# Designing a minibinder for ribosomal protein uL22

The target is the bacterial large ribosomal subunit protein uL22.

Target sequence: MEAKASVTNIRITPQKAKLVVDLVRGKNVQDALDLLSFTNKSTSPVLSKLIKSATANATNNFKMDETKLYIKEIWVGPGRTLKRFRPANKGSAHKILKRTCHINIVVSDER

Starting binder: SEEFLANLLEKIQIAIEILQEQGLDEITLSFDAPAGPDSDDEIDVTITVTREDGELRIRIRIEN

Folding the sequences together gives this model.
Amino acid sequence: MEAKASVTNIRITPQKAKLVVDLVRGKNVQDALDLLSFTNKSTSPVLSKLIKSATANATNNFKMDETKLYIKEIWVGPGRTLKRFRPANKGSAHKILKRTCHINIVVSDER
Amino acid sequence: SEEFLANLLEKIQIAIEILQEQGLDEITLSFDAPAGPDSDDEIDVTITVTREDGELRIRIRIEN
């Protein structure tokens, strides 16, 4: 059985998110959470919460055994590029681009 | 079900925490769930939290 979760519009570039995602791919959810607690990156808290969300989906909605859960699939997709304008002198504006990402996870109790 | 509602409330809390920690104006969190206790059908649940004028607004969408 599998349980899915995703988060979108995270203000982390896809490249930065992929670095942390690659660390946890394939690990048991408990091992992934432990690793993330020692990984001092901005992606780590978000990814920890996403993993906990997927775990709760598995246990509460699908009645899966938390001790058997592992990260079967996890991937980062590009999110929207947000345009922001900062007021500038003399009526001009500076365009600021904010990259976002989507993070998707599938947890499973079967290897 | 009572378990589904509890899980939904937990997801709302998680979405709010991420929105605040990341300084976001909007976050979307999605997950799948069984349509019923013995159903083979699944639903997709999407929670959107937005922050406007210091106020949080929460939208929940459920699809088969």

All structures and shifts in binding described here come from computation, not measurement.

## 1. What does K11Q do in the binder's first helix?

Result: The modelled interaction gets much stronger, and this variant becomes the current lead.

Lysine hydrogen-bonds to target S53 and N57. Glutamine keeps the S53 bonds and packing but drops N57, while binder N7 switches a hydrogen bond from target N61 to N60. A shorter, neutral side chain may sit better against this lysine-bearing target helix.

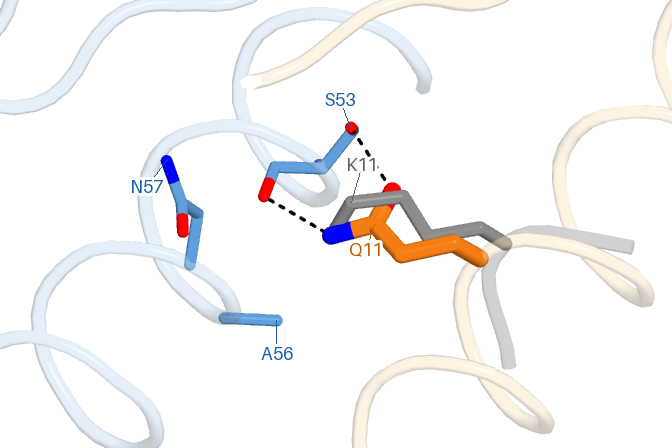
K11Q beside target S53, A56 and N57, with the old side chain gray, the new one orange and target residues blue. Throughout, dashed lines are the polar contacts of just the one model drawn; some don't hold up in repeat predictions, and the text doesn't count them.

## 2. How does D32I fare in the first strand?

Result: The predicted interaction strengthens, so D32I joins the current lead.

Aspartate touches target A3, K4 and F62 and hydrogen-bonds to K4 and N57. Isoleucine retains only a backbone bond to N57, while binder I14 gains target K52. The contacts don't readily explain the improvement, though removing a charge may make this position easier to bury.

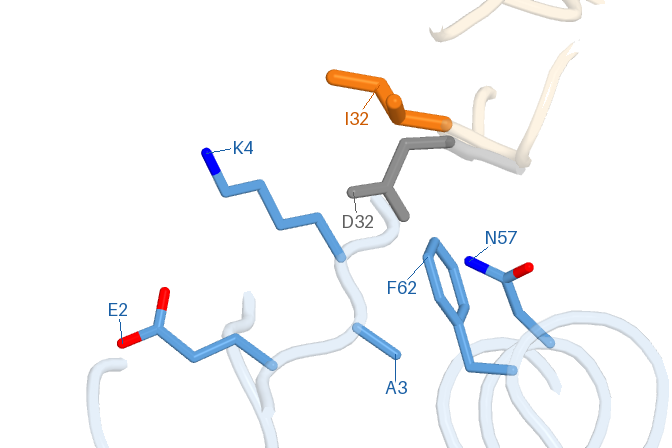
D32I near target K4, N57 and F62.

## 3. What happens with E10I+E26W+S30R?

Result: Modelled binding gets stronger, and all three changes carry forward.

Binder I10 settles against target A56, which the glutamate only grazed. In the strand, W26 lies against target N9 and bonds to it through the backbone, giving up E26's salt bridge to target R80. Binder R30 preserves the backbone pairing with target S6. Better packing may help, but no single change can take the credit.

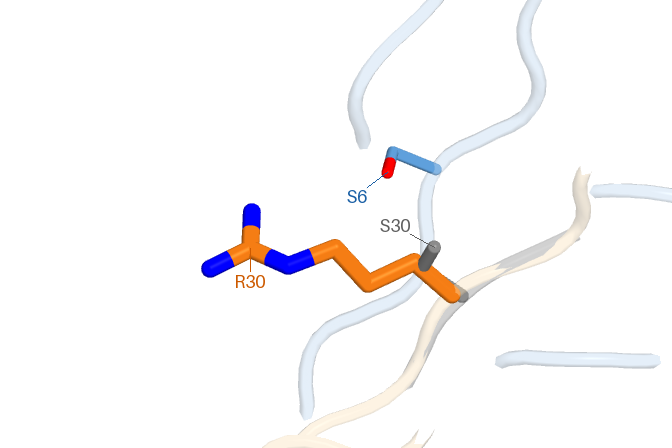
S30R opposite target S6.

## 4. What is the effect of L29F?

Result: The modelled interaction gets weaker, and leucine stays.

Both side chains rest on target V7 from the binder's strand, and phenylalanine also reaches target S53. The ring may be too bulky for the space between the target's strand and helix. Extra contact need not mean a better fit.

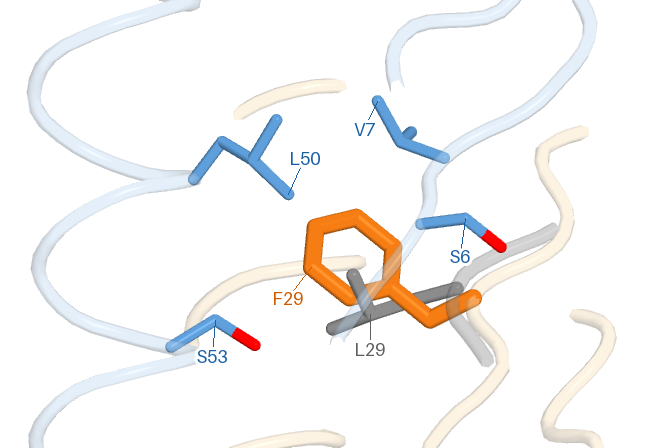
L29F among target S6, V7, L50 and S53.

## 5. Does T28A make a difference?

Result: Predicted binding is about the same, so the current lead keeps threonine.

This strand position pairs with target T8 through a backbone hydrogen bond. Alanine makes it too, which probably explains the tolerance.

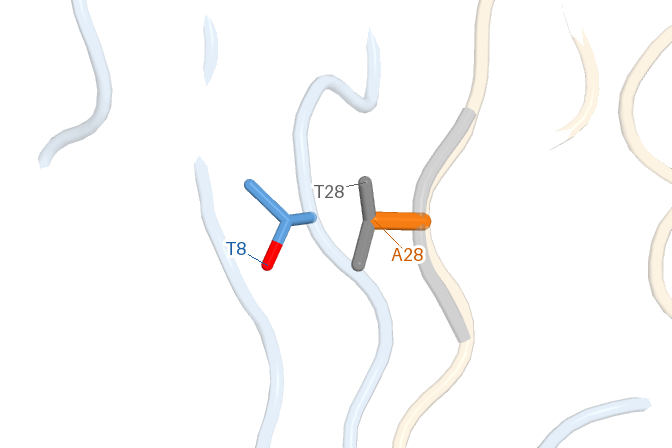
T28A opposite target T8.

## 6. How does the interface respond to A33H?

Result: The computed interaction weakens, and the change is dropped.

Histidine touches target N61 as alanine does, but its strand neighbor I32 loses contact with target K4 and its backbone bond to target N57. Binder N7 also rearranges its hydrogen bonds. The larger side chain may push this end of the strand out of place.

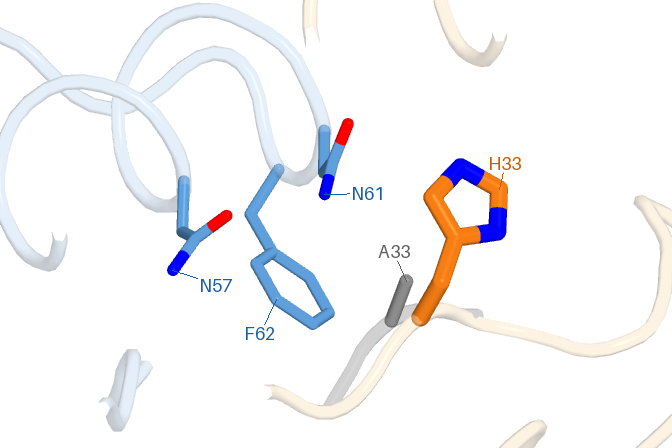
A33H near target N57, N61 and F62.

## 7. What comes of E3D?

Result: The modelled interaction holds roughly steady, and E3 remains.

Either acid, near the start of the binder's helix, forms a salt bridge with target K63. The flexible lysine can presumably accommodate the shorter reach.

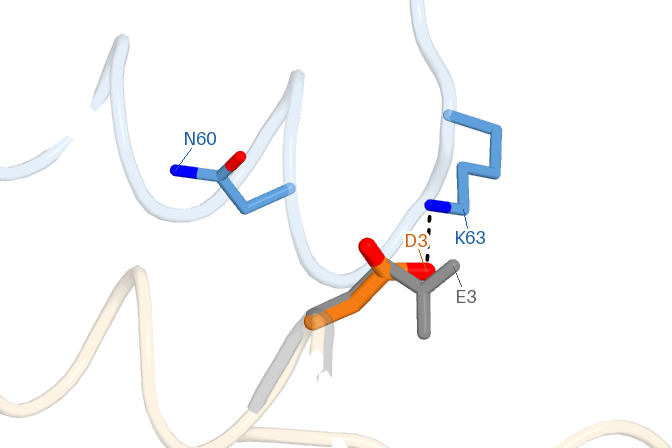
E3D beside target N60 and K63.

## 8. How does I14S play out in the helix?

Result: Predicted binding is weaker, so isoleucine is retained.

Binder I14 spans target K49, K52 and S53, whereas serine only brushes K49. Binder I27 also loses target V7. Lysines have long hydrocarbon stems, which likely suit a substantial nonpolar partner better than a small polar one.

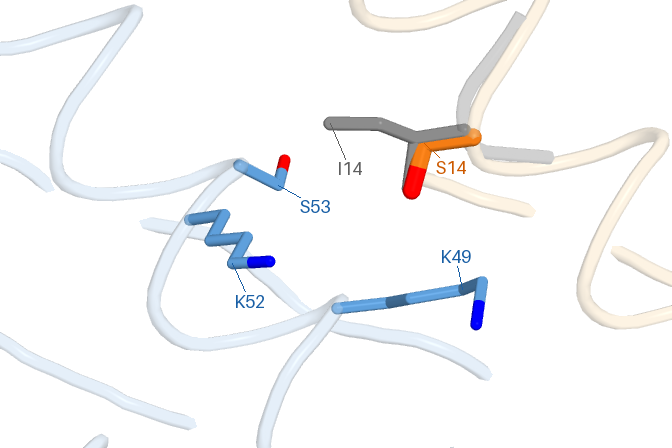
I14S facing target K49, K52 and S53.

## 9. What does E21L do?

Result: There is little change in the modelled interaction, and the current lead stands.

Leucine gives up this helix position's salt bridge with target K49 and meets target P45 instead. Binder E17 takes over the bridge, and binder Q22 gains contacts with target R11 and I12. These gains may offset the loss.

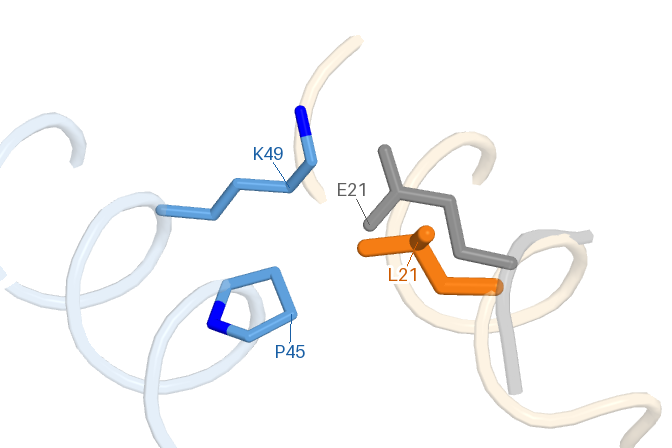
E21L near target P45 and K49.

## 10. How does L29V compare?

Result: Computed binding stays about level, and the change is not kept.

Valine only skims target V7, and binder I27 loses its contact there too. With L29F in mind, this strand position seems to tolerate a smaller side chain better than a larger one.

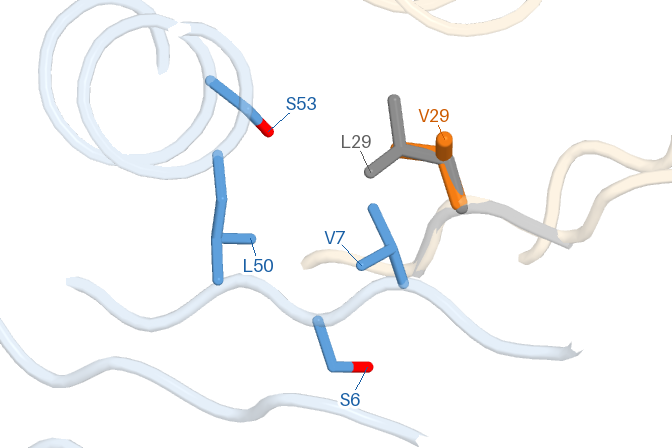
L29V among target S6, V7, L50 and S53.

## 11. What follows from I10T+E17P+L29I?

Result: The modelled interaction gets much weaker, and the variant is set aside.

Binder T10 has little contact with target A56, though binder P17 and I29 still meet target K49 and V7, respectively. Proline lacks the backbone hydrogen that a helix needs, making it a plausible culprit, but these changes are not tested separately.

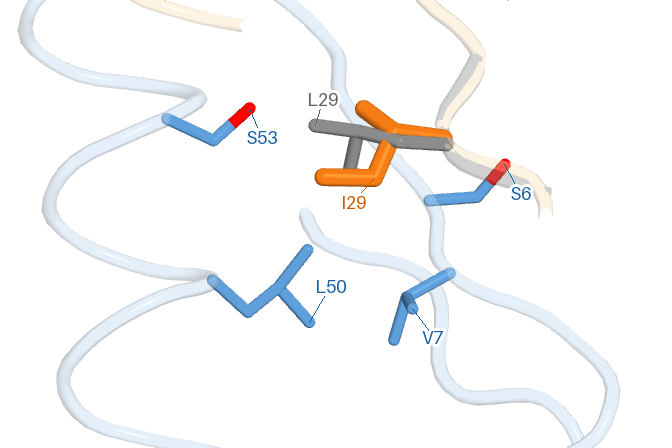
L29I among target S6, V7, L50 and S53.

## 12. What about E3D+E17K+D25S?

Result: Predicted binding hardly moves, leaving the current lead in place.

Binder D3 keeps the salt bridge to target K63, and binder K17 leans on target K49 as the glutamate did. In the binder's loop, S25 loses only a faint contact with target R11. The main contacts survive, consistent with the outcome.

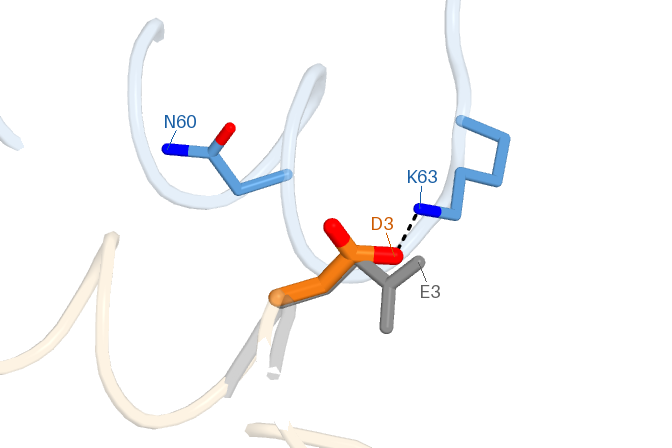
E3D beside target N60 and K63.

## 13. Does F4R alter the picture?

Result: The modelled interaction is essentially unchanged, and F4 stays.

From this helix position, both residues make only glancing contact with target N61, probably too little for their different chemistry to matter.

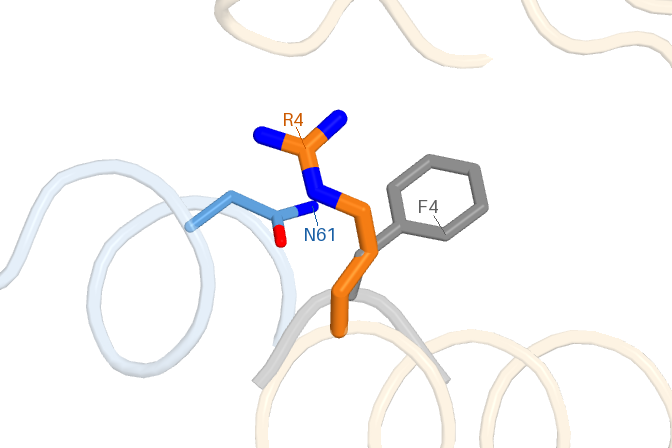
F4R near target N61.

## 14. How does E21K+I27V+A33G fare?

Result: The predicted interaction is weaker, so none of these changes is kept.

Binder K21 moves to target P45, leaving binder E17 to bridge to target K49. In the strand, V27 and G33 largely lose their packing on target V7 and N61, respectively. Thinner packing, glycine's flexibility or a positive charge near K49 could each contribute.

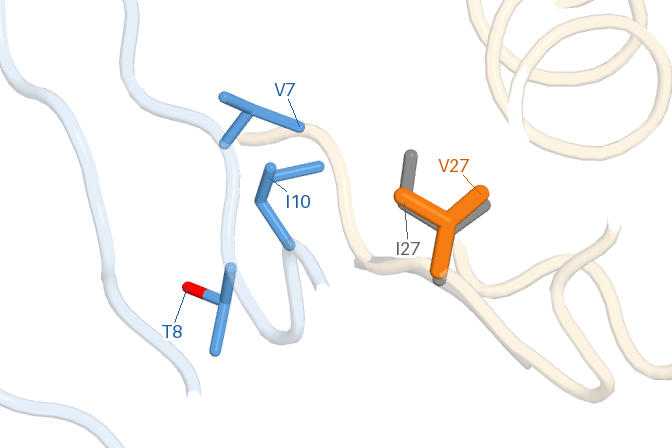
I27V beside target V7, T8 and I10.

## 15. What happens with I18T+L29I+F31M?

Result: Modelled binding weakens sharply, and the current lead is retained.

In the helix, threonine loses most of I18's contact with target K49. In the strand, I29 still meets target V7 and M31 still meets target N57. Lost nonpolar bulk may be responsible. However, L29I also appears in the much weaker variant 11 and cannot be ruled out.

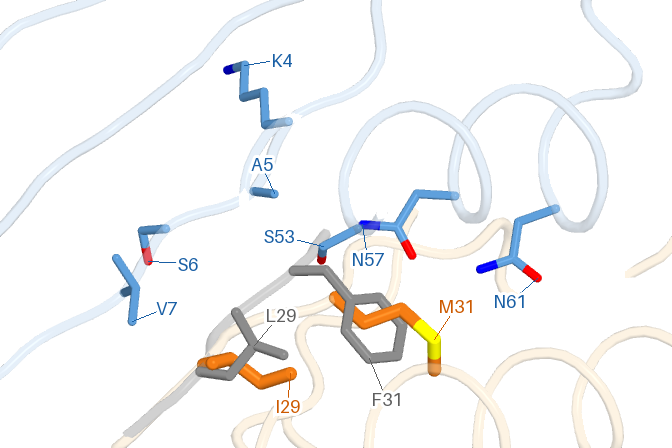
F31M and L29I near target A5, V7, S53 and N57.

## 16. What is the effect of N7Q?

Result: The computed interaction is about as strong as before, and N7 remains.

Asparagine hydrogen-bonds from the binder's helix to the backbone of target N57. The longer glutamine loses that bond but touches target N61 as well as N60, apparently an even trade.

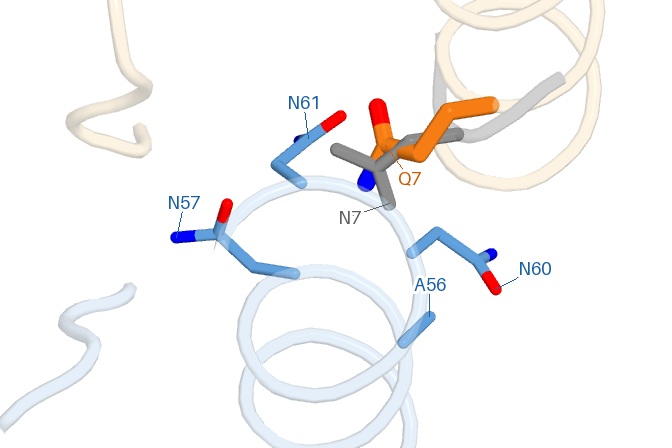
N7Q facing target A56, N57, N60 and N61.

## 17. What does E3T+E21L+F31P do?

Result: The modelled interaction becomes far weaker, and the variant is discarded.

Binder T3 loses the salt bridge to target K63, P31 makes little contact with target N57, and binder N7 loses its bond to that residue. E21L alone has little effect, so suspicion falls on the other two changes or the combination. Proline is a likely cause, since it removes an aromatic ring and fits poorly in a strand.

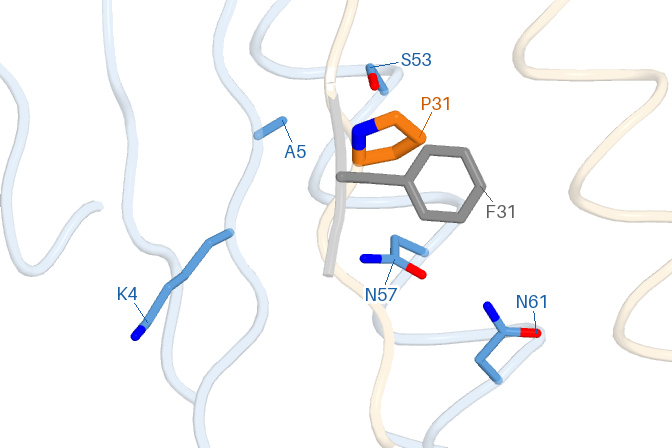
F31P near target A5, S53, N57 and N61.

## What this target wants from a binder

The best design is variant 3, carrying E10I+K11Q+E26W+S30R+D32I. Its predicted interaction is far stronger than that of the starting binder.

Final binder: SEEFLANLLIQIQIAIEILQEQGLDWITLRFIAPAGPDSDDEIDVTITVTREDGELRIRIRIEN

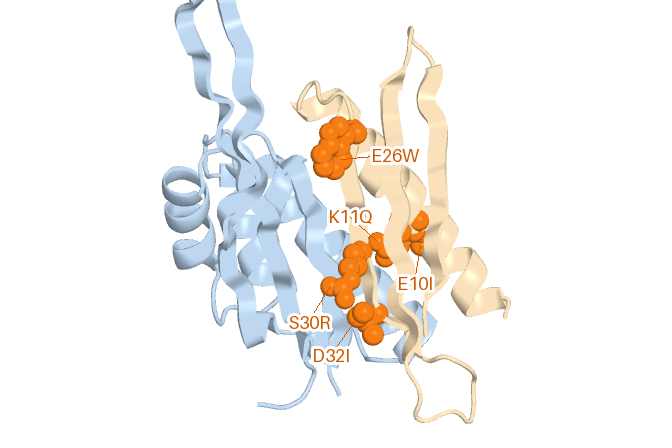
The final complex, with the target pale blue, the binder pale orange and side chains that differ from the start as orange spheres.

The predictions favor a binder that lays a helix against the target's helix and a strand along the target's strand. On the binder's helix, the clearest preferences are glutamine over lysine at 11, bonding to target S53, and a sizeable nonpolar residue at 14, against target K49, K52 and S53. Binder I10 and I18 add packing, an amide suits position 7, and either acid at 3 pairs with target K63.

On the binder's strand, positions 28 and 30 bond through their backbones. The predictions favor leucine or valine at 29, isoleucine over aspartate at 32, and alanine over histidine at 33. Binder W26, I27 and F31 supply further packing, though their individual worth is untested.

The predictions argue against rings at binder positions 29 and 33 and serine at 14. With less certainty, because the evidence comes from combined changes, they also disfavor isoleucine at 29, threonine at 18 and proline at 17 or 31.